# Tuning a minibinder against peptide deformylase

The target is bacterial peptide deformylase, which removes the formyl group from newly made proteins.

Target sequence: MAIKEIVTHPSAYLRKKSAPVKKRYLGVQECQDFIDDMIDTMIKHDGIGLAAPQVAKNLNIIVALDGKNPLVFINPKLYRFSWGKVEVEEGCLSIPGVWGKVNRHRAVSVVALDRKGKRIRMRAKGMLAVILQHEVDHINGVLFIDKAKNIQEPLKM

Starting binder, 65 residues: SLDEIVAEFRRRMDTSPPRRLANEMSRVLRYYDRLEGLSPDEARFVRRLRAVRKETRDRYDMFQF

This is the structural model for those sequences.
């Protein structure tokens, strides 16, 4: 398993809309190894989510921590967004040292495949809901800085 | 010393703006990430500093995606 290099803004990988993953590709060892590498990369950098574009693969694959449990979502689609929102202080591994406040829905529903190609249908709440919204934005070429207020940046040297 | 650096960051968690503090720790960690090989003391320092940074982020609801 290898730690992948994280692509940083303003790389084109982060702005390109990612492509759906064919279910047959999930049976390929390279795909499974890549998914493991995403999880390892997220954990190495103390992240709670990661999208494939952040490691230079424009595929509809995201990983998200549910507590300490890494979940994998293939071709995720979000729906049934709650009316209630929460303001979250967000950072992104692809925009190092930059933080901002983003309003996210408190709950969302997701349909996806897991890494074995089995259907996932769940209602995500709290931090998992926030992670899913952030990571699905990535696969659509949207960065948190597009939505954030009170953006804080480190001083340039 | 490396132990003193970690202790200072821990002390500052209660008094410093958390975003600035997390950014400072990230800059220190980037220096060590660039080194070819770490001594046992340096490896321990990196692990401990990452733990303090994670605690800062968790305590102040700063989420790294």
């Amino acid at each position: 398993m290898a730690i992948k290099e994280i692509v940083t803004h303003p790389s084109a990988y982060l702005r390109k809309k990612s492509a759906p993953v064919k279910k047959r590709y999930l049976g390929v060892q390279e795909c499974q190894d890549f998914i493991d590498d995403m999880i390892d990369t997220m954990i190495k950098h103390d992240g709670i989510g990661l999208a494939a574009p952040q490691v230079a693969k424009n595929l509809n694959i995201i990983v998200a921590l549910d507590g300490k449990n890494p979940l994998v979502f293939i071709n995720p689609k979000l729906y049934r967004f709650s009316w209630g929102k929460v303001e979250v202080e967000e950072g992104c591994l692809s925009i190092p040292g930059v933080w901002g406040k983003v309003n996210r829905h408190r709950a969302v529903s997701v349909v996806a495949l897991d890494r074995k190609g089995k259907r996932i249908r769940m209602r995500a709440k709290g931090m998992l809901a926030v992670i899913l919204q952030h990571e699905v934005d990535h696969i659509n070429g949207v960065l948190f800085i597009d939505k954030a207020k009170n953006i804080q940046e480190p001083l340039k040297m | 010393s490396l132990d003193e650096i970690v202790a200072e960051f821990r002390r500052r968690m209660d008094t410093s703006p958390p975003r600035r503090l997390a950014n400072e720790m990230s800059r220190v960690l980037r220096y060590y990430d660039r080194l070819e090989g770490l001594s046992p003391d340096e490896a321990r320092f990196v692990r401990r500093l990452r733990a303090v940074r994670k605690e800062t982020r968790d305590r102040y609801d700063m989420f790294q995606f």

The binder ends in a short strand, residues 63–65, whose backbone hydrogen-bonds to target I48, E89, G91 and L93. Its second helix faces target E89, G97 and W99, while its third faces K44 and D46. All structures and binding effects described here come from computation rather than measurement.

## Trial 1: K54R/F65L

Binder K54 has no lasting target contact, while F65 sits in a pocket formed by target I48, E90, V130, I131 and H134. Under K54R/F65L, predicted binding is better, and both substitutions carry forward.

R54 forms a salt bridge with target D46, and L65 keeps the pocket contacts except V130. The new charge pair may help, but the two effects cannot be separated.

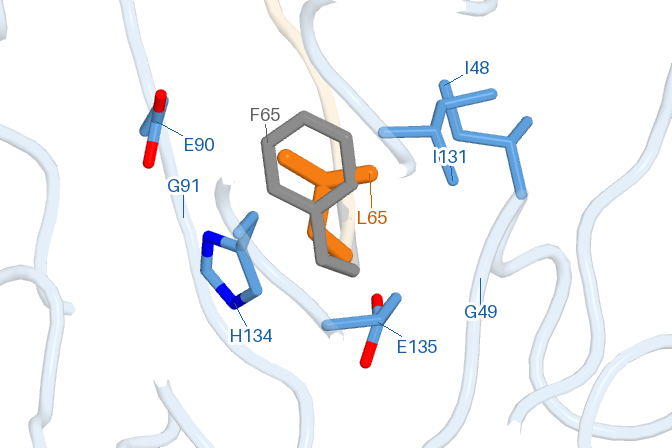
F65L near target I48, I131 and H134, with the old side chain gray, the new one orange and target residues blue. The close-ups each come from a single predicted structure, whose polar contacts are dashed; the text follows the consensus of the predictions, so the two can differ.

## Trial 2: L65M

Binder L65 rests against target I48, E90, I131 and H134. Predicted affinity following L65M turns out lower, so leucine stays.

M65 keeps those neighbors and adds a backbone hydrogen bond to target Q54. However, binder R19, M62 and F63 lose contacts with target N150, E89 and V130, respectively. In this setting, methionine may unsettle the surrounding fit.

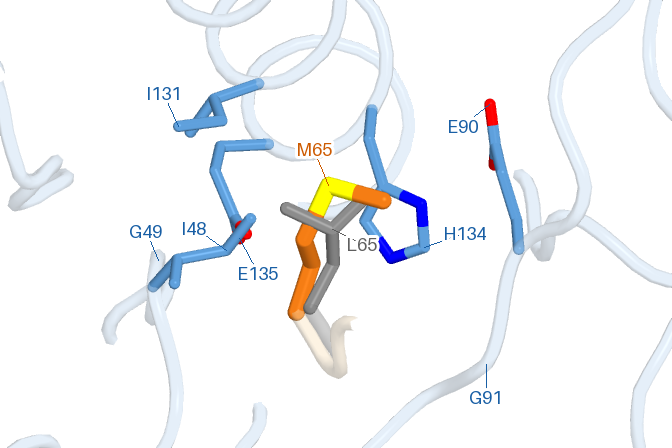
L65M beside target I48, E90, I131 and H134.

## Trial 3: R54W/L65R

Binder R54 pairs with target D46, and L65 occupies the pocket. In the R54W/L65R variant, the predicted interaction is greatly weakened.

The binder cannot be placed reliably. Losing a salt bridge and pushing a charge into a largely nonpolar pocket are both plausible causes.

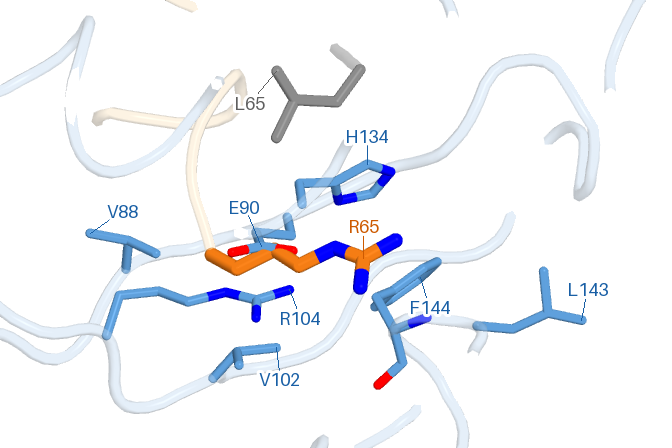
L65R laid onto the earlier design's pose, near target V88, E90 and H134.

## Trial 4: L65Q

Binder L65 again changes, this time alone, at its seat beside target I48 and I131. The computed verdict on L65Q is that it strongly destabilizes binding.

No dependable binding arrangement emerges. Glutamine is close to leucine in size, so the likely problem is burying a polar amide among greasy side chains.

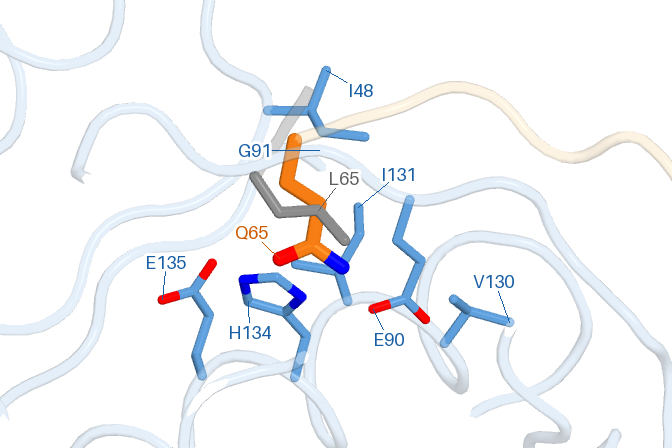
L65Q with target I48, V130, I131 and H134.

## Trial 5: F63L

Binder F63 lies against target I48, V88, M127 and V130. Bearing F63L, the binder is predicted to bind much more strongly, and this becomes the best design so far.

L63 keeps the same neighbors and the backbone hydrogen bonds to target E89 and G91, so the contacts alone do not explain the gain. Perhaps leucine fits this hydrophobic patch more comfortably than a rigid ring.

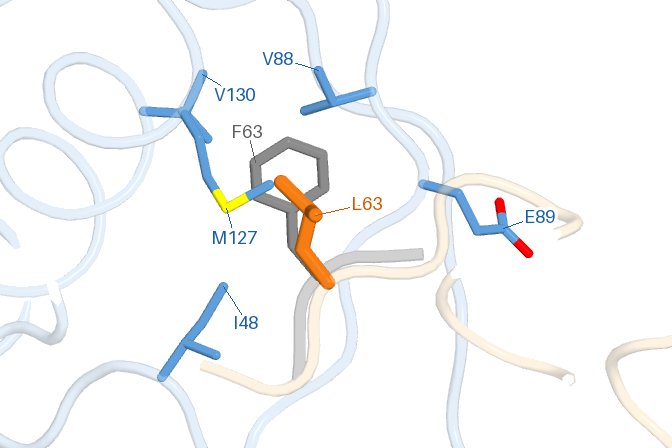
F63L among target I48, V88, M127 and V130.

## Trial 6: R19F

Binder R19 forms a salt bridge with target E89, lies against W99 and Q152, and hydrogen-bonds to Q152 and the N150 backbone. Under R19F, modelled binding is far worse.

F19 still touches W99 and Q152, but the polar links vanish, and binder R27, R57 and M62 lose contacts too. Nonpolar contact alone seems a poor replacement for arginine's network.

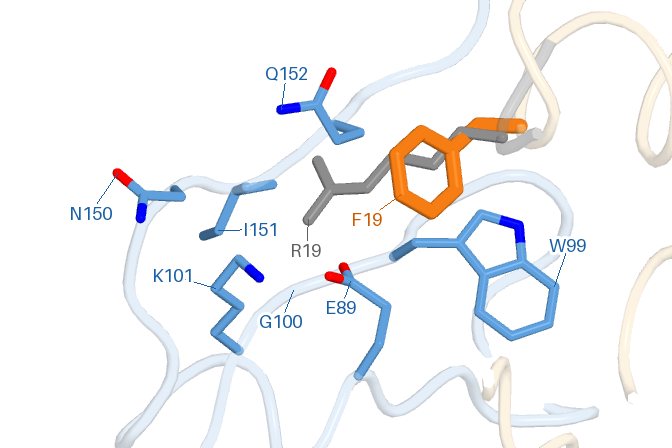
R19F near target E89, W99, N150 and Q152.

## Trial 7: N23F

Binder N23 hydrogen-bonds to target W99 and the G97 backbone. Computed affinity following N23F turns out much lower.

F23 touches target P154 instead, and binder R57 loses its bond to the D46 backbone. The site probably suits a compact amide, which can donate and accept hydrogen bonds where a phenyl ring cannot.

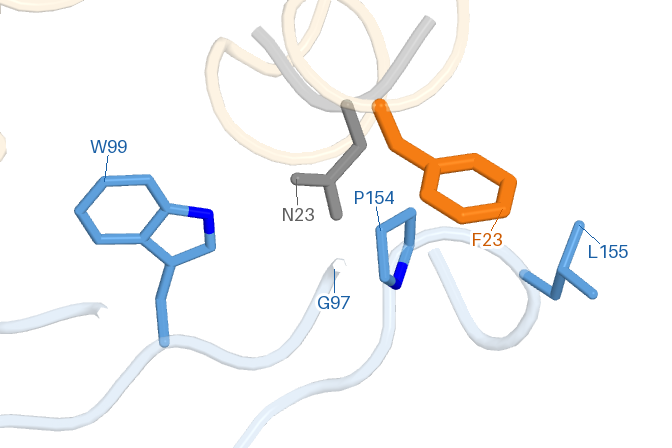
N23F beside target G97, W99 and P154.

## Trial 8: R19K

Binder R19 links target E89 with N150 and Q152. In the R19K variant, the modelled interaction is severely weakened.

K19 retains the E89 salt bridge but loses the hydrogen bonds to N150 and Q152. Positive charge appears insufficient: arginine's broad guanidinium group can reach several partners at once.

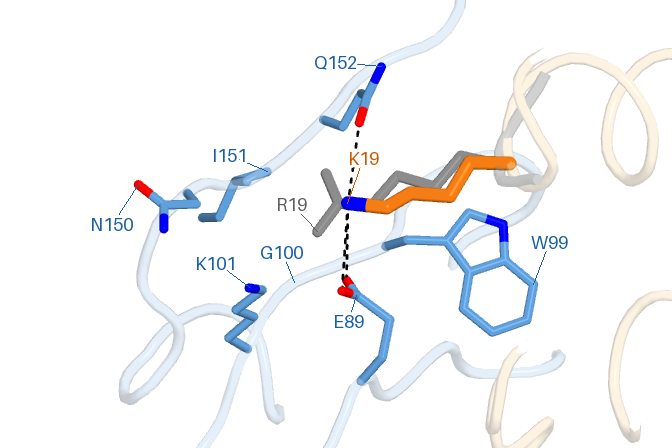
R19K with target E89, N150 and Q152.

## Trial 9: Q64R

Binder Q64 nestles against target G47, L93 and W99, with its backbone bonded to I48. Q64R is predicted to be highly destabilizing for binding.

The complex has no reliable predicted arrangement. A long, charged side chain may be hard to accommodate between these uncharged residues.

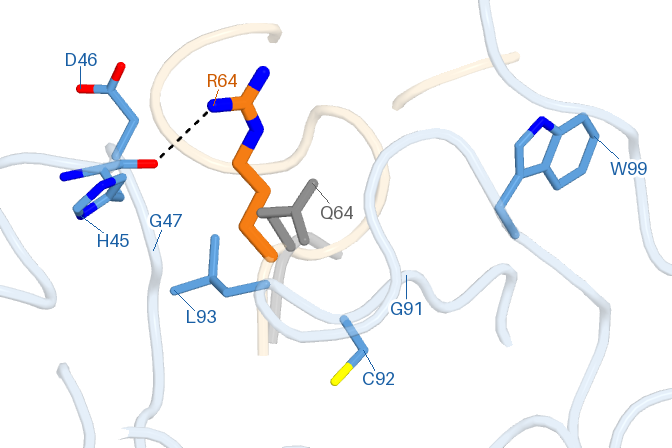
Q64R near target G47, L93 and W99.

## Trial 10: S26E/L65F

Binder S26 makes no persistent contact, while L65 fills the pocket and bonds through its backbone to target G91 and L93. Bearing S26E/L65F, the binder is expected to bind far less strongly.

E26 only grazes target H45. F65 reaches further, to V88, M127 and V130, but loses the L93 backbone bond, while binder L63 loses V130. The ring may crowd the strand, though E26 could also contribute.

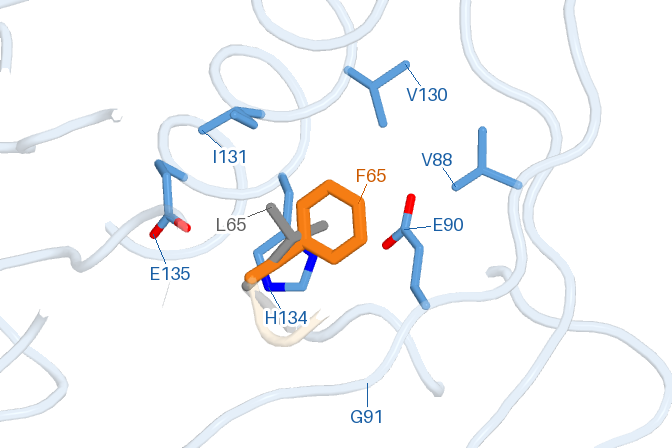
L65F among target V88, V130, I131 and H134.

## Trial 11: R19S/L65V

Binder R19 holds its network around target E89, and L65 lies against E90 in the pocket. Under R19S/L65V, predicted binding is much worse.

S19 touches only W99. V65 picks up E135 but loses E90 and the L93 backbone bond. Both side chains may be too short, and either could explain the drop.

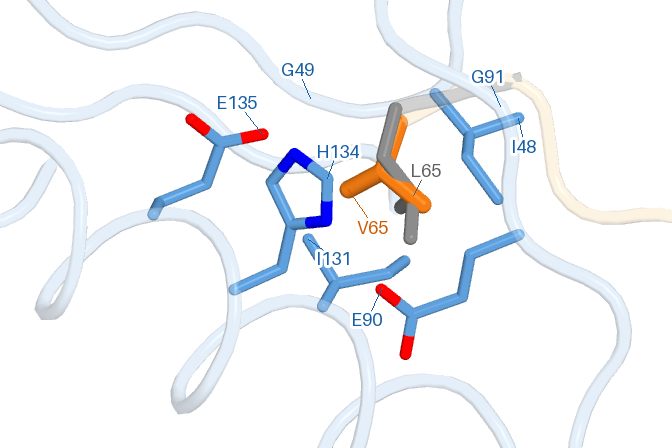
L65V beside target I48, I131, H134 and E135.

## Trial 12: R54K/R57S

Binder R54 pairs with the side chain of target D46, and R57 bonds to its backbone. Modelled affinity following R54K/R57S turns out far lower.

Neither replacement keeps a stable contact, and binder R50 loses its bond to the target I43 backbone. A new bond from binder Q64 to target C92 apparently cannot offset the looser hold around D46.

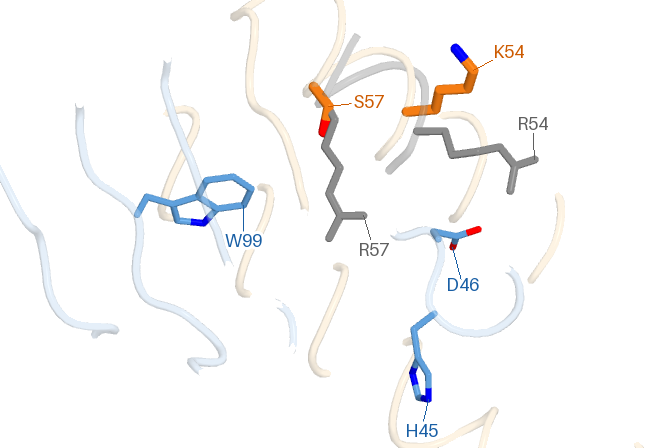
R54K/R57S near target H45, D46 and W99.

## Trial 13: R19H/R27L

Binder R19 bridges to target E89, while R27 touches M157. In the R19H/R27L variant, the predicted interaction is weakened.

L27 still meets M157. H19 hydrogen-bonds to E89, but the salt bridge and the bonds to N150 and Q152 disappear. That fits the other position 19 results, although leucine's share is unknown.

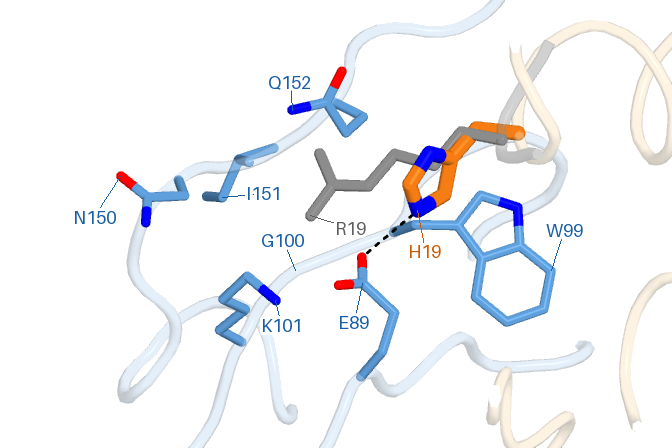
R19H with target E89, W99 and Q152.

## Trial 14: N23S/Q64L

Binder N23 bonds to target G97 and W99, while Q64 touches G47, L93 and W99. The computed verdict on N23S/Q64L is a large loss of binding.

L64 adds contacts with target G91 and C92, but S23 merely brushes G97 and L155. Losing asparagine's hydrogen bonds is a likely cause, though the pairing leaves that unproven.

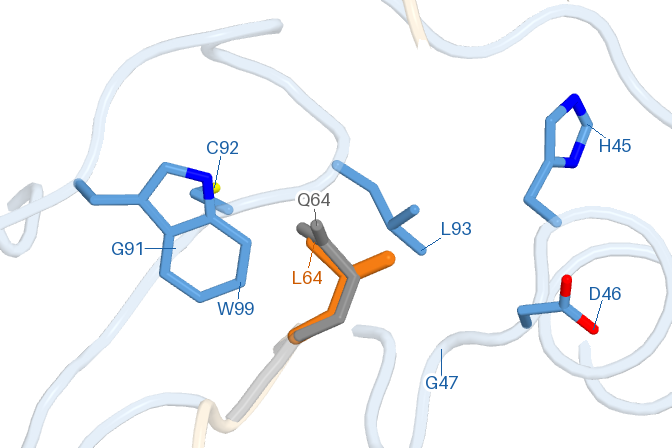
Q64L beside target G91, C92, L93 and W99.

## Trial 15: R53V/L65F

Binder R53 forms a salt bridge with target D46, and L65 sits beside I131 and H134. Bearing R53V/L65F, the binder is predicted to bind far more weakly.

Its position on the target becomes uncertain. Valine cannot pair with D46, and phenylalanine may crowd the pocket, but their effects are not separated.

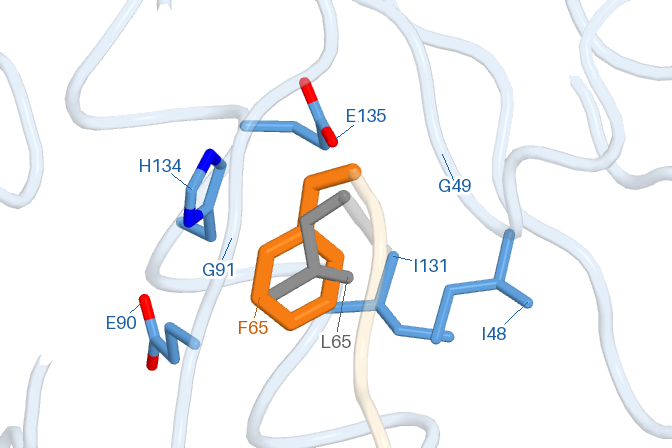
L65F near target I48, I131 and H134.

## Trial 16: R50Q/R54E

Binder R50 and R54 both pair with target D46, and R50 also bonds to the I43 and K44 backbones. Under R50Q/R54E, computed binding is far worse.

No trustworthy placement results. Removing positive charges and setting a glutamate beside an aspartate probably trades attraction for repulsion.

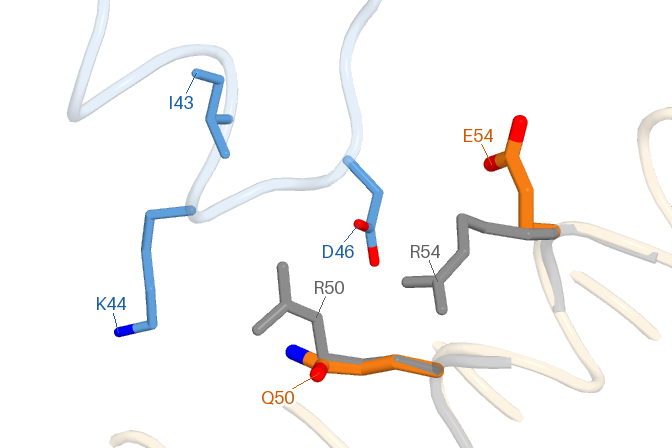
R50Q/R54E laid onto the earlier design's pose, by target I43, K44 and D46.

## Trial 17: Q64M/L65M

Binder Q64 touches target G47, L93 and W99, and L65 contacts I48, E90, I131 and H134. Predicted affinity following Q64M/L65M turns out higher, and both substitutions are kept.

M64 trades G47 for G91 and C92, while M65 adds V130. The strand's backbone bonds survive, though binder R19 loses its hydrogen bond to Q152. Flexible, nonpolar side chains may fill the site better together. Since L65M alone fared worse in trial 2, its effect may depend on having L63 or M64 beside it.

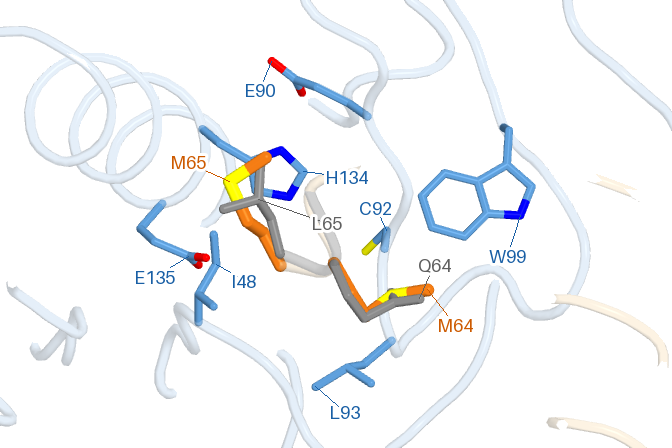
Q64M/L65M among target I48, C92, L93, W99 and H134.

## What this target wants

The best design overall carries K54R/F63L/Q64M/F65M. It is predicted to bind far better than the start, with a confidently modelled interface.

Final sequence: SLDEIVAEFRRRMDTSPPRRLANEMSRVLRYYDRLEGLSPDEARFVRRLRAVRRETRDRYDMLMM

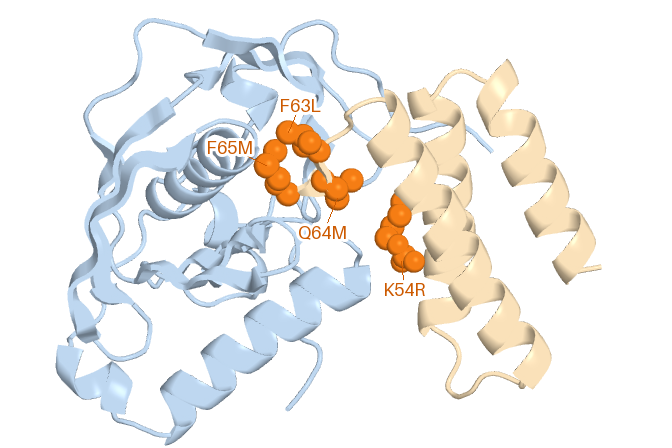
The final complex, with the target pale blue, the binder pale orange and side chains that differ from the start as orange spheres.

The predictions favor a terminal strand that keeps its backbone bonds to target I48, E89, G91 and L93 and carries nonpolar, nonaromatic side chains. Leucine at binder position 63 is the clearest single gain, and methionines at 64 and 65 do well together. Avoid arginine at 64 and polar side chains at 65.

On the helices, the predictions favor specific polar contacts: binder R19 against target E89 and N150, N23 against G97 and W99, and arginines at 50, 53, 54 and 57 around D46. Those last arginines were only changed in paired substitutions, so their individual worth is less certain. Avoid phenylalanine at 19 or 23, lysine as a stand-in for R19, and stripping positive charge from around D46.